User: The target is a TlpA family protein disulfide reductase from Pseudomonadota.

Target sequence: MINKYLAVCFGILFLTSTQGFAKPAPNFSLVNAAGTQVSLNDYKGKVVLIDFWASWCIPCRLSFPWMNDMQQKYQRQGLEVVSINLDKEPAERQRFLKKYNAKFTVLIDAEGKTPEQYKVLGMPTSYLLNRSGEIVTKHIGFKQSKTTQYEAEILAELNK

Starting minibinder sequence: DDDDDDEEEIRLKLLREYLIEMLKRRGSPLAEKVAAMSNEELRKLIKKVNPDNDSYGLPPEKIKKVIEILEQ

This is the structural model for those sequences.
């Protein structure tokens, strides 16, 4: 008499860490206005706000004062604001920066490879990176009415 | 809903200033026409230039379309 009671199923259902799955940010190595090479790896251990902008982007005129404020307010806690300028002509970037002084890093990507790698579809677009270099938040556009929310997202990463 | 009207008014002011600057750099007399436009007229102009996009982004190639519309 043979009984078959040996069937084991278990369902490991992974549920993984698709917990709002954080992805490594694409790498870059770009020059600033002084000609110094800056790469994403230079910011290991920092919370990084990456912002893609151009001189012809009207909402970027509103985001720059806010980004200056964030850089000054949180730099000592480990925030770095890193902007990537997409103007093809240096003079257009220079005119914009004469009006909207940047107190944060300005990198130059006139060839537009970095926004392609980040899949930027509109301007401005920003990416918030945790201290491990993973994208945790993406914002397309800039609304002054949401700056309290934007700042809270930065603080949450700084306090981890 | 929130203060979207105030923010739109600021964006239209910045857009007007940008258009005037770009038209003056081209030597165009249309800068005075843009300066005299109401916000409603400016909003309609931007909708014609960017029909599929609510963004106020005007890269240099879109300035040519602005000129074409204003010369009609």
């Amino acid at each position: 008499m043979i009984n078959k009671y040996l069937a084991v199923c278990f369902g490991i259902l992974f549920l993984t860490s698709t917990q709002g799955f954080a992805k490594p940010a694409p790498n870059f190595s770009l020059v600033n206005a002084a000609g110094t090479q800056v790469s994403l790896n230079d910011y290991k251990g920092k919370v990084v706000l990456i912002d893609f902008w151009a001189s012809w982007c009207i909402p970027c005129r509103l985001s720059f004062p806010w980004m200056n404020d964030m850089q000054q307010k949180y730099q000592r806690q480990g925030l770095e604001v890193v902007s990537i300028n997409l103007d093809k002509e240096p003079a257009e970037r220079q005119r914009f920066l004469k009006k909207y002084n940047a107190k944060f890093t300005v990198l130059i990507d006139a060839e537009g490879k970095t926004p392609e790698q980040y899949k930027v579809l509109g301007m401005p677009t920003s990416y918030l990176l945790n201290r491990s270099g993973e994208i945790v938040t993406k914002h397309i556009g800039f609304k002054q009415s949401k700056t309290t929310q934007y700042e809270a997202e930065i603080l949450a990463e700084l306090n981890k | 809903d929130d203060d979207d009207d105030d923010e739109e008014e600021i964006r239209l002011k910045l857009l007007r200033e940008y258009l005037i600057e770009m038209l003056k750099r081209r030597g165009s007399p249309l800068a005075e026409k843009v300066a005299a436009m109401s916000n409603e007229e400016l909003r309609k102009l931007i909708k014609k230039v960017n029909p599929d996009n609510d963004s106020y982004g005007l890269p240099p190639e879109k300035i040519k379309k602005v000129i074409e519309i204003l010369e009609q």

Advisor: Nothing here is measured; every structure and every effect on binding is a model's prediction.

User: Arg11, in the binder's first helix, rests against target Pro59 and hydrogen-bonds to the backbone of target Phe142. Does Arg11Leu give better affinity than the starting design has?

Advisor: Yes, far better predicted affinity, and this mutant becomes the baseline. Leu11 gives up the hydrogen bond and nestles among target Ile58, Pro59 and Leu62. That nonpolar patch probably suits a compact hydrophobic side chain better than a long, charged one.

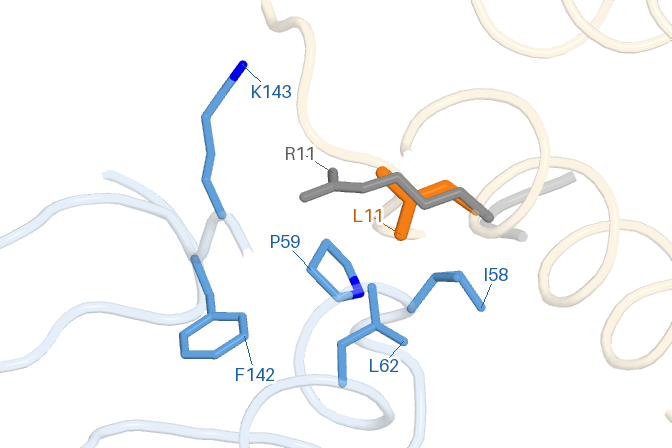
Arg11Leu, with the old side chain gray, the new one orange, and target Ile58, Pro59, Leu62, Phe142 and Lys143 blue. These views use one predicted model apiece and draw its polar contacts as dashes; the description keeps to bonds found in a majority of the models.

User: One helical turn along, binder Leu15 grazes target Ile58. Is Leu15Ile a gain-of-affinity substitution?

Advisor: No, it sharply reduces predicted affinity, so Leu15 stays. The mutant cannot be placed reliably on the target. Isoleucine branches next to the backbone and may fit this part of the helix poorly, but the light original contact does not explain so large a loss.

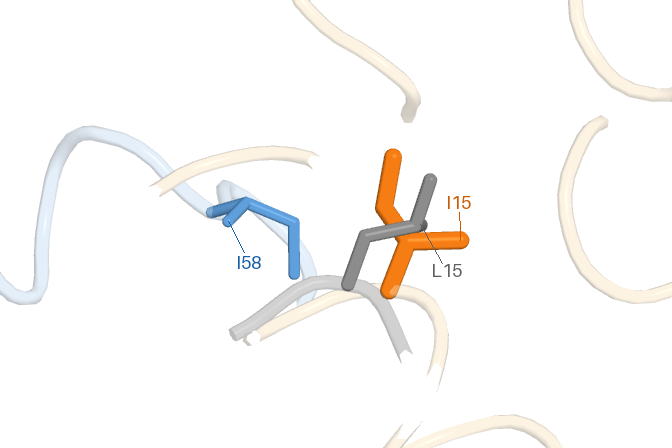
Leu15Ile beside target Ile58, with the mutant laid onto the baseline's pose.

User: Glu7, also in the binder's first helix, lies against target Lys143 and Gln144, hydrogen-bonding to the latter's backbone. Does the Glu7Gln mutant hold on to the target more tightly?

Advisor: Seemingly yes, by the prediction, and it becomes the baseline. Gln7 hydrogen-bonds to the backbone of target Phe142 and Gln144 and touches target Leu62. An amide can donate as well as accept hydrogen bonds, which likely suits this target loop. The gain comes despite a lost salt bridge between binder Glu21 and target Lys99.

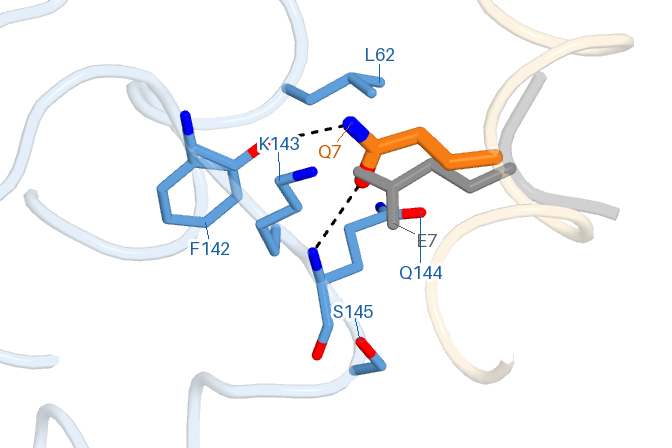
Glu7Gln with target Leu62, Phe142, Lys143, Gln144 and Ser145.

User: Ile69, in the binder's fourth helix, has no lasting contact with the target. Assume Ile69Val were introduced. Is binding predicted to drop?

Advisor: No, it's predicted to stay level, and the baseline keeps Ile69. Valine also makes no persistent contact, so the trimmed carbon probably matters little to the interface.

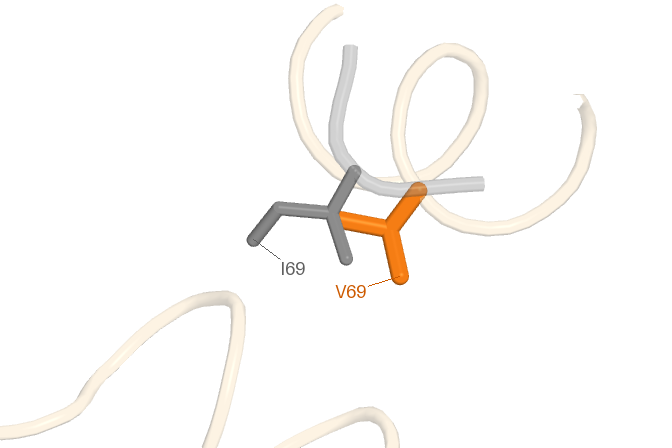
Ile69Val, with no target residue near enough to draw.

User: Binder Gln7 touches target Leu62 and bonds to the backbone of target Phe142 and Gln144. What is the net effect on binding when the baseline is altered to give Gln7Met?

Advisor: A net loss in predicted binding, so Gln7 stays. Met7 lies against target Leu62, Phe142, Lys143 and Gln144, but the hydrogen bonds are gone. Broader packing apparently cannot replace them.

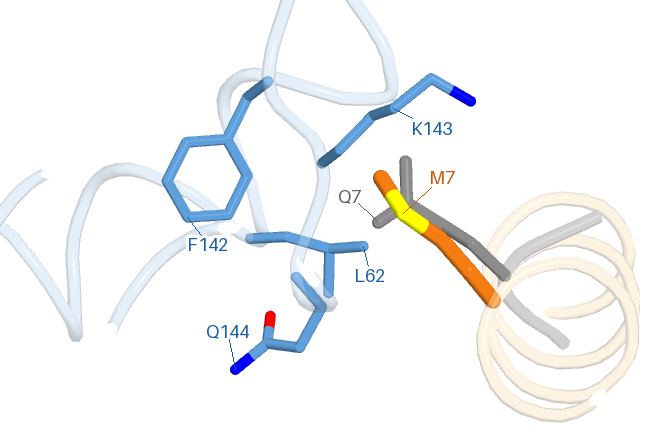
Gln7Met among target Leu62, Phe142, Lys143 and Gln144.

User: Tyr56, in a binder loop, leans on target Ile58. Does Tyr56His compromise recognition of the target?

Advisor: No, modelled recognition is essentially unaffected, and the baseline stands. His56 only brushes target Ile58 and Pro59, while binder Gln7 picks up contact with target Lys143. The larger tyrosine ring seems dispensable.

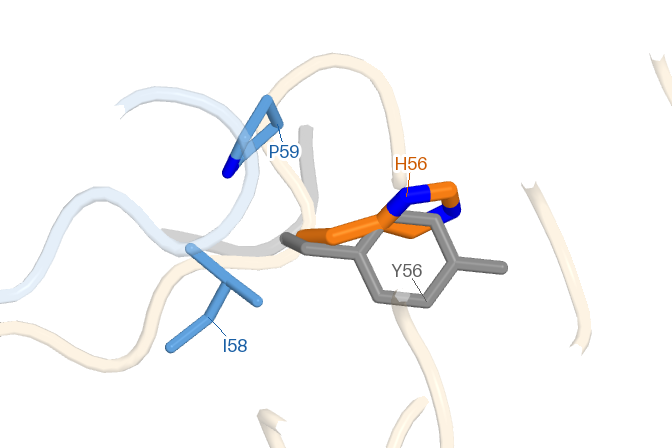
Tyr56His next to target Ile58 and Pro59.

User: Glu17, in the binder's first helix, just reaches target Lys99. Does Glu17Gln give better affinity than the baseline has?

Advisor: No, about equal predicted affinity, so Glu17 remains. Gln17 has no stable target contact, and a backbone hydrogen bond appears between binder Tyr56 and target Ile58. The glancing approach of opposite charges probably contributes little.

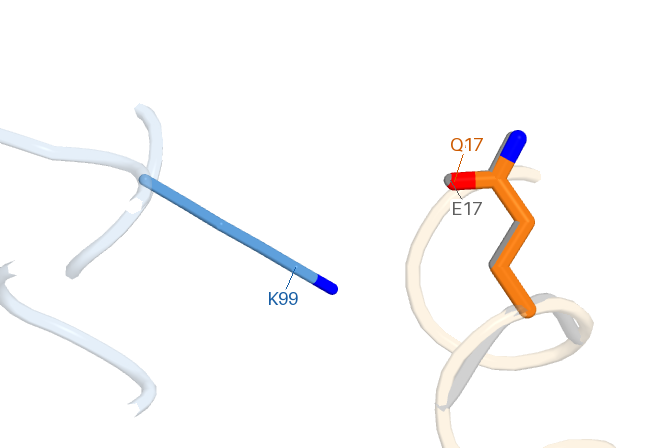
Glu17Gln near target Lys99.

User: The binder's loop residue Leu58 pairs backbone to backbone with target Trp56. Is Leu58Val a gain-of-affinity substitution?

Advisor: No, computed affinity is about unchanged, and Leu58 is kept. Val58 only skims target Trp56, without the hydrogen bond, while binder Pro60 settles against that tryptophan. The loss and gain may offset each other.

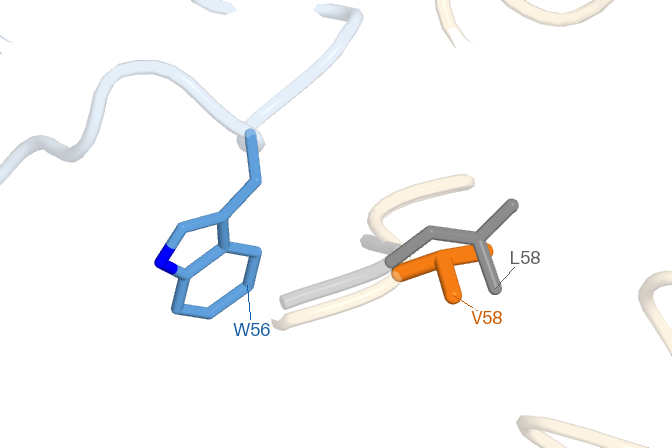
Leu58Val beside target Trp56.

User: Tyr18, in the binder's first helix, sits against target Trp56 and Ile58. Does the Tyr18Trp mutant hold on more tightly?

Advisor: Seemingly not; its predicted grip stays similar, so Tyr18 stays. Trp18 keeps those partners and reaches target Arg61, and binder Pro60 meets target Trp56. Either aromatic ring appears to cover this surface adequately, and added contacts need not add affinity.

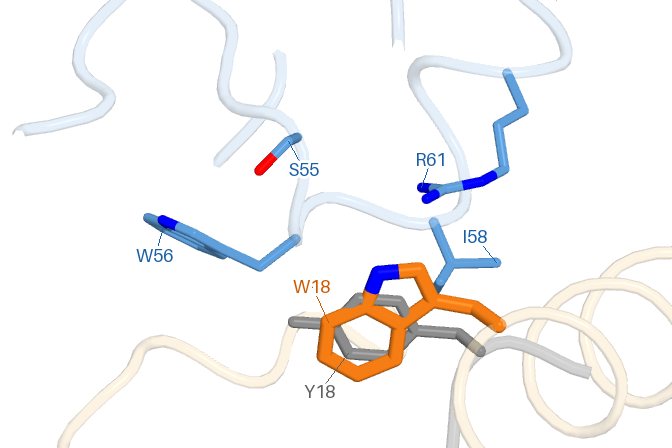
Tyr18Trp with target Ser55, Trp56, Ile58 and Arg61.

User: Return to binder Gln7, with its contact to target Leu62 and its bonds to the Phe142 and Gln144 backbone. Assume Gln7Ile were introduced. Is binding predicted to drop?

Advisor: Yes, it's predicted to drop steeply, and Gln7 is retained. Ile7 touches only target Gln144. Binder Asp4 loses its salt bridge to target Lys143, though binder Tyr56 gains a backbone hydrogen bond to target Ile58. As with methionine, the missing amide is the likely cause, and isoleucine's shorter, branched shape may worsen the fit.

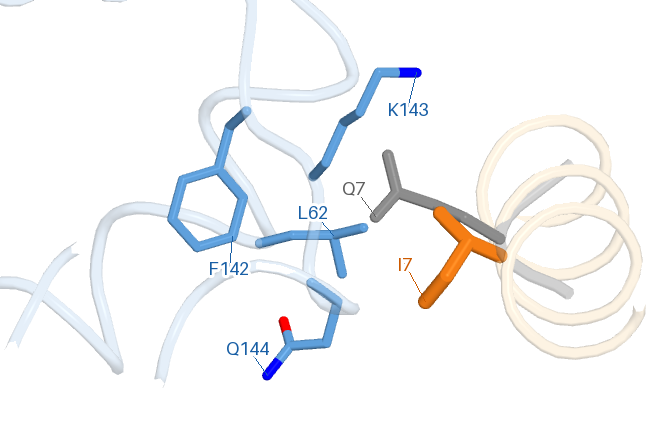
Gln7Ile with target Leu62, Phe142, Lys143 and Gln144.

User: Binder Leu15 makes only light contact with target Ile58. What is the net effect on binding of Leu15Phe?

Advisor: No net effect is predicted, so the baseline is unchanged. Phe15 meets target Ile58 more fully, binder Tyr56 bonds to that residue's backbone, and binder Pro60 touches target Trp56. Since a bulkier residue is tolerated, isoleucine's trouble here more plausibly comes from branching than from size.

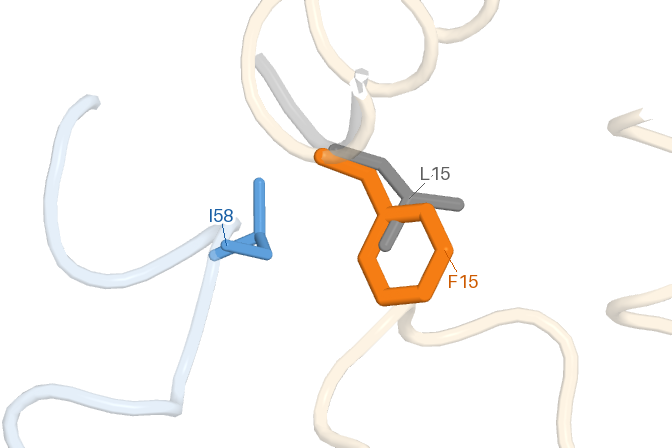
Leu15Phe beside target Ile58.

User: Binder Leu11 sits among target Ile58, Pro59 and Leu62. Does Leu11Ser compromise recognition?

Advisor: Yes, predicted recognition is severely compromised, so Leu11 stays. Ser11 scarcely reaches target Ile58 and Leu62, and binder Ile10 loses contact with Leu62, although binder Pro60 gains contact with target Trp56. Small, polar serine probably leaves the patch uncovered. Together with arginine, it suggests that this position needs nonpolar bulk.

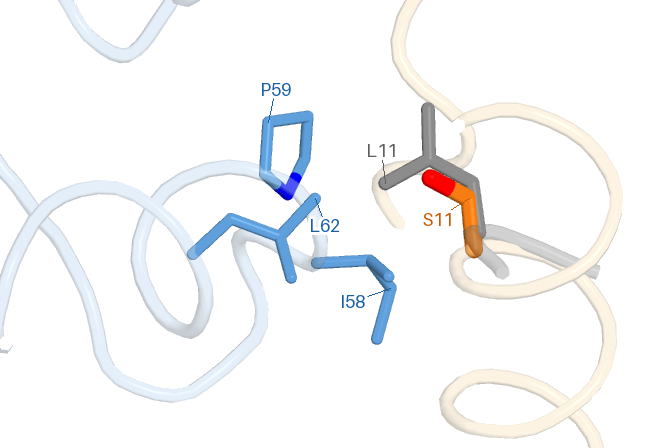
Leu11Ser with target Ile58, Pro59 and Leu62.

User: The binder's own Pro59, in the loop, rests on target Trp56. Does Pro59Ile give better affinity than the baseline has?

Advisor: No, far poorer predicted affinity, and the proline is kept. Ile59 finds no consistent partner, and the binder docks differently. Proline's ring likely both fits against the tryptophan and holds the loop in shape.

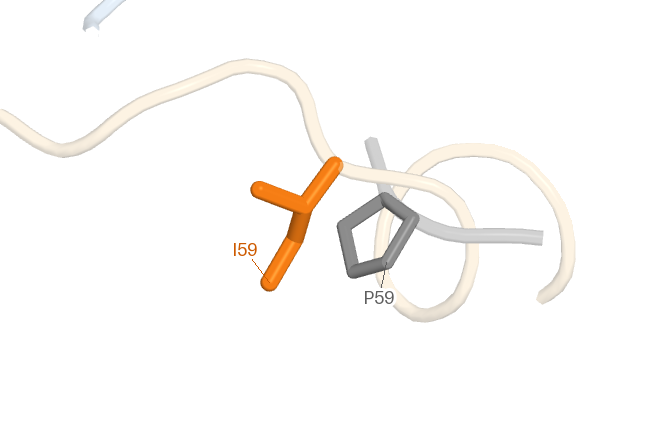
Pro59Ile, with the baseline laid onto the mutant's pose and no target residue near enough to draw.

User: Gly57, in the same binder loop, lightly brushes target Trp56. Is Gly57Asn a gain-of-affinity substitution?

Advisor: Yes, predicted affinity improves, and this mutant becomes the baseline. Asn57 fits against target Trp56 and Cys57 and hydrogen-bonds to the backbone of target Met123, while binder Pro60 also contacts Trp56. The short amide seems to fill space that glycine leaves empty while finding a polar partner.

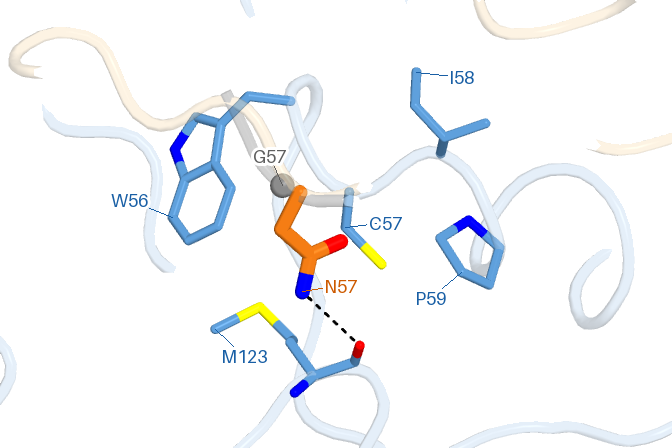
Gly57Asn with target Trp56, Cys57, Ile58, Pro59 and Met123.

User: Leu14, in the binder's first helix, lies against target Arg61 and Leu62. Does the Leu14Ile mutant hold on more tightly?

Advisor: Seemingly not; its modelled grip stays similar, and Leu14 remains. Ile14 keeps those contacts and adds target Ile58. Unlike binder position 15, this site appears to accept either isomer.

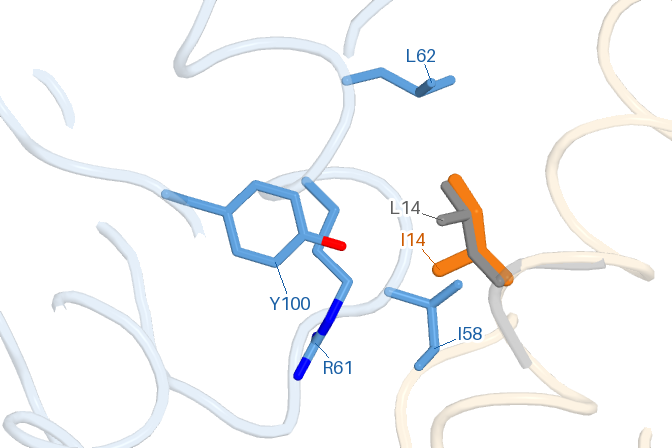
Leu14Ile with target Ile58, Arg61, Leu62 and Tyr100.

User: Binder Asn57 touches target Trp56 and Cys57 and bonds to the Met123 backbone. Assume Asn57Phe were introduced. Is binding predicted to drop?

Advisor: Yes, it's predicted to drop greatly, so Asn57 stays. The binder shifts to another pose, where Phe57 contacts target Trp56, Leu86, Val120, Leu121, Gly122 and Met123 without the hydrogen bond. The ring is probably too large for a space that accommodates glycine or asparagine.

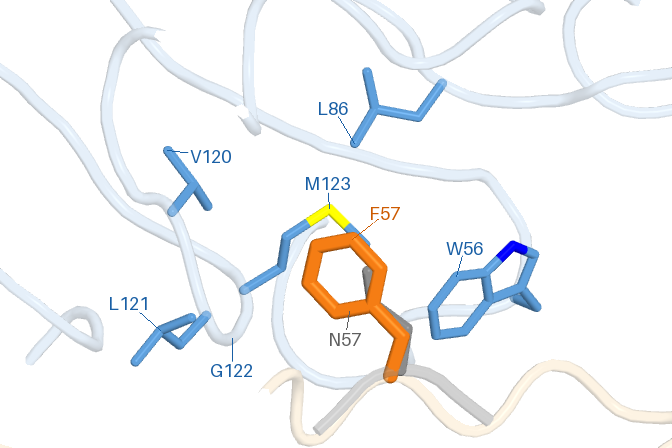
Asn57Phe, with the baseline laid onto the mutant's pose, beside target Trp56, Leu86 and Val120 through Met123.

User: Which design is best overall, and what does this target want from a binder?

Advisor: The best carries Glu7Gln, Arg11Leu and Gly57Asn. It is predicted to bind far better than the starting design, with a confidently modelled interface.

Final sequence: DDDDDDQEEILLKLLREYLIEMLKRRGSPLAEKVAAMSNEELRKLIKKVNPDNDSYNLPPEKIKKVIEILEQ

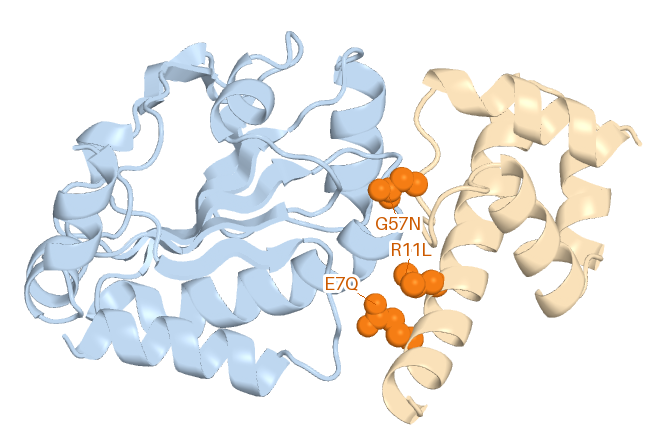
The whole final complex, with the target pale blue, the binder pale orange, and the side chains from Glu7Gln, Arg11Leu and Gly57Asn as orange spheres.

The predictions favor a nonpolar helix face over target Ile58, Pro59 and Leu62, centered on binder Leu11 and flanked by Ile10, Leu14, Leu15 and Tyr18. Beside that patch they favor amides that reach the target's backbone: binder Gln7 for target Phe142 and Gln144, and binder Asn57 for target Met123. They also favor keeping binder Pro59 against target Trp56. Salt bridges from binder Glu21 and Arg25 to target Lys99 and Glu92, respectively, appear in the final model, though no mutant isolates their worth.

In the binder, the predictions argue against a charged or small polar residue at 11, a hydrophobic replacement at 7, isoleucine at 15 or 59, and a large ring at 57. The conservative substitutions tried at 14, 17, 18, 56, 58 and 69 leave expected binding about level.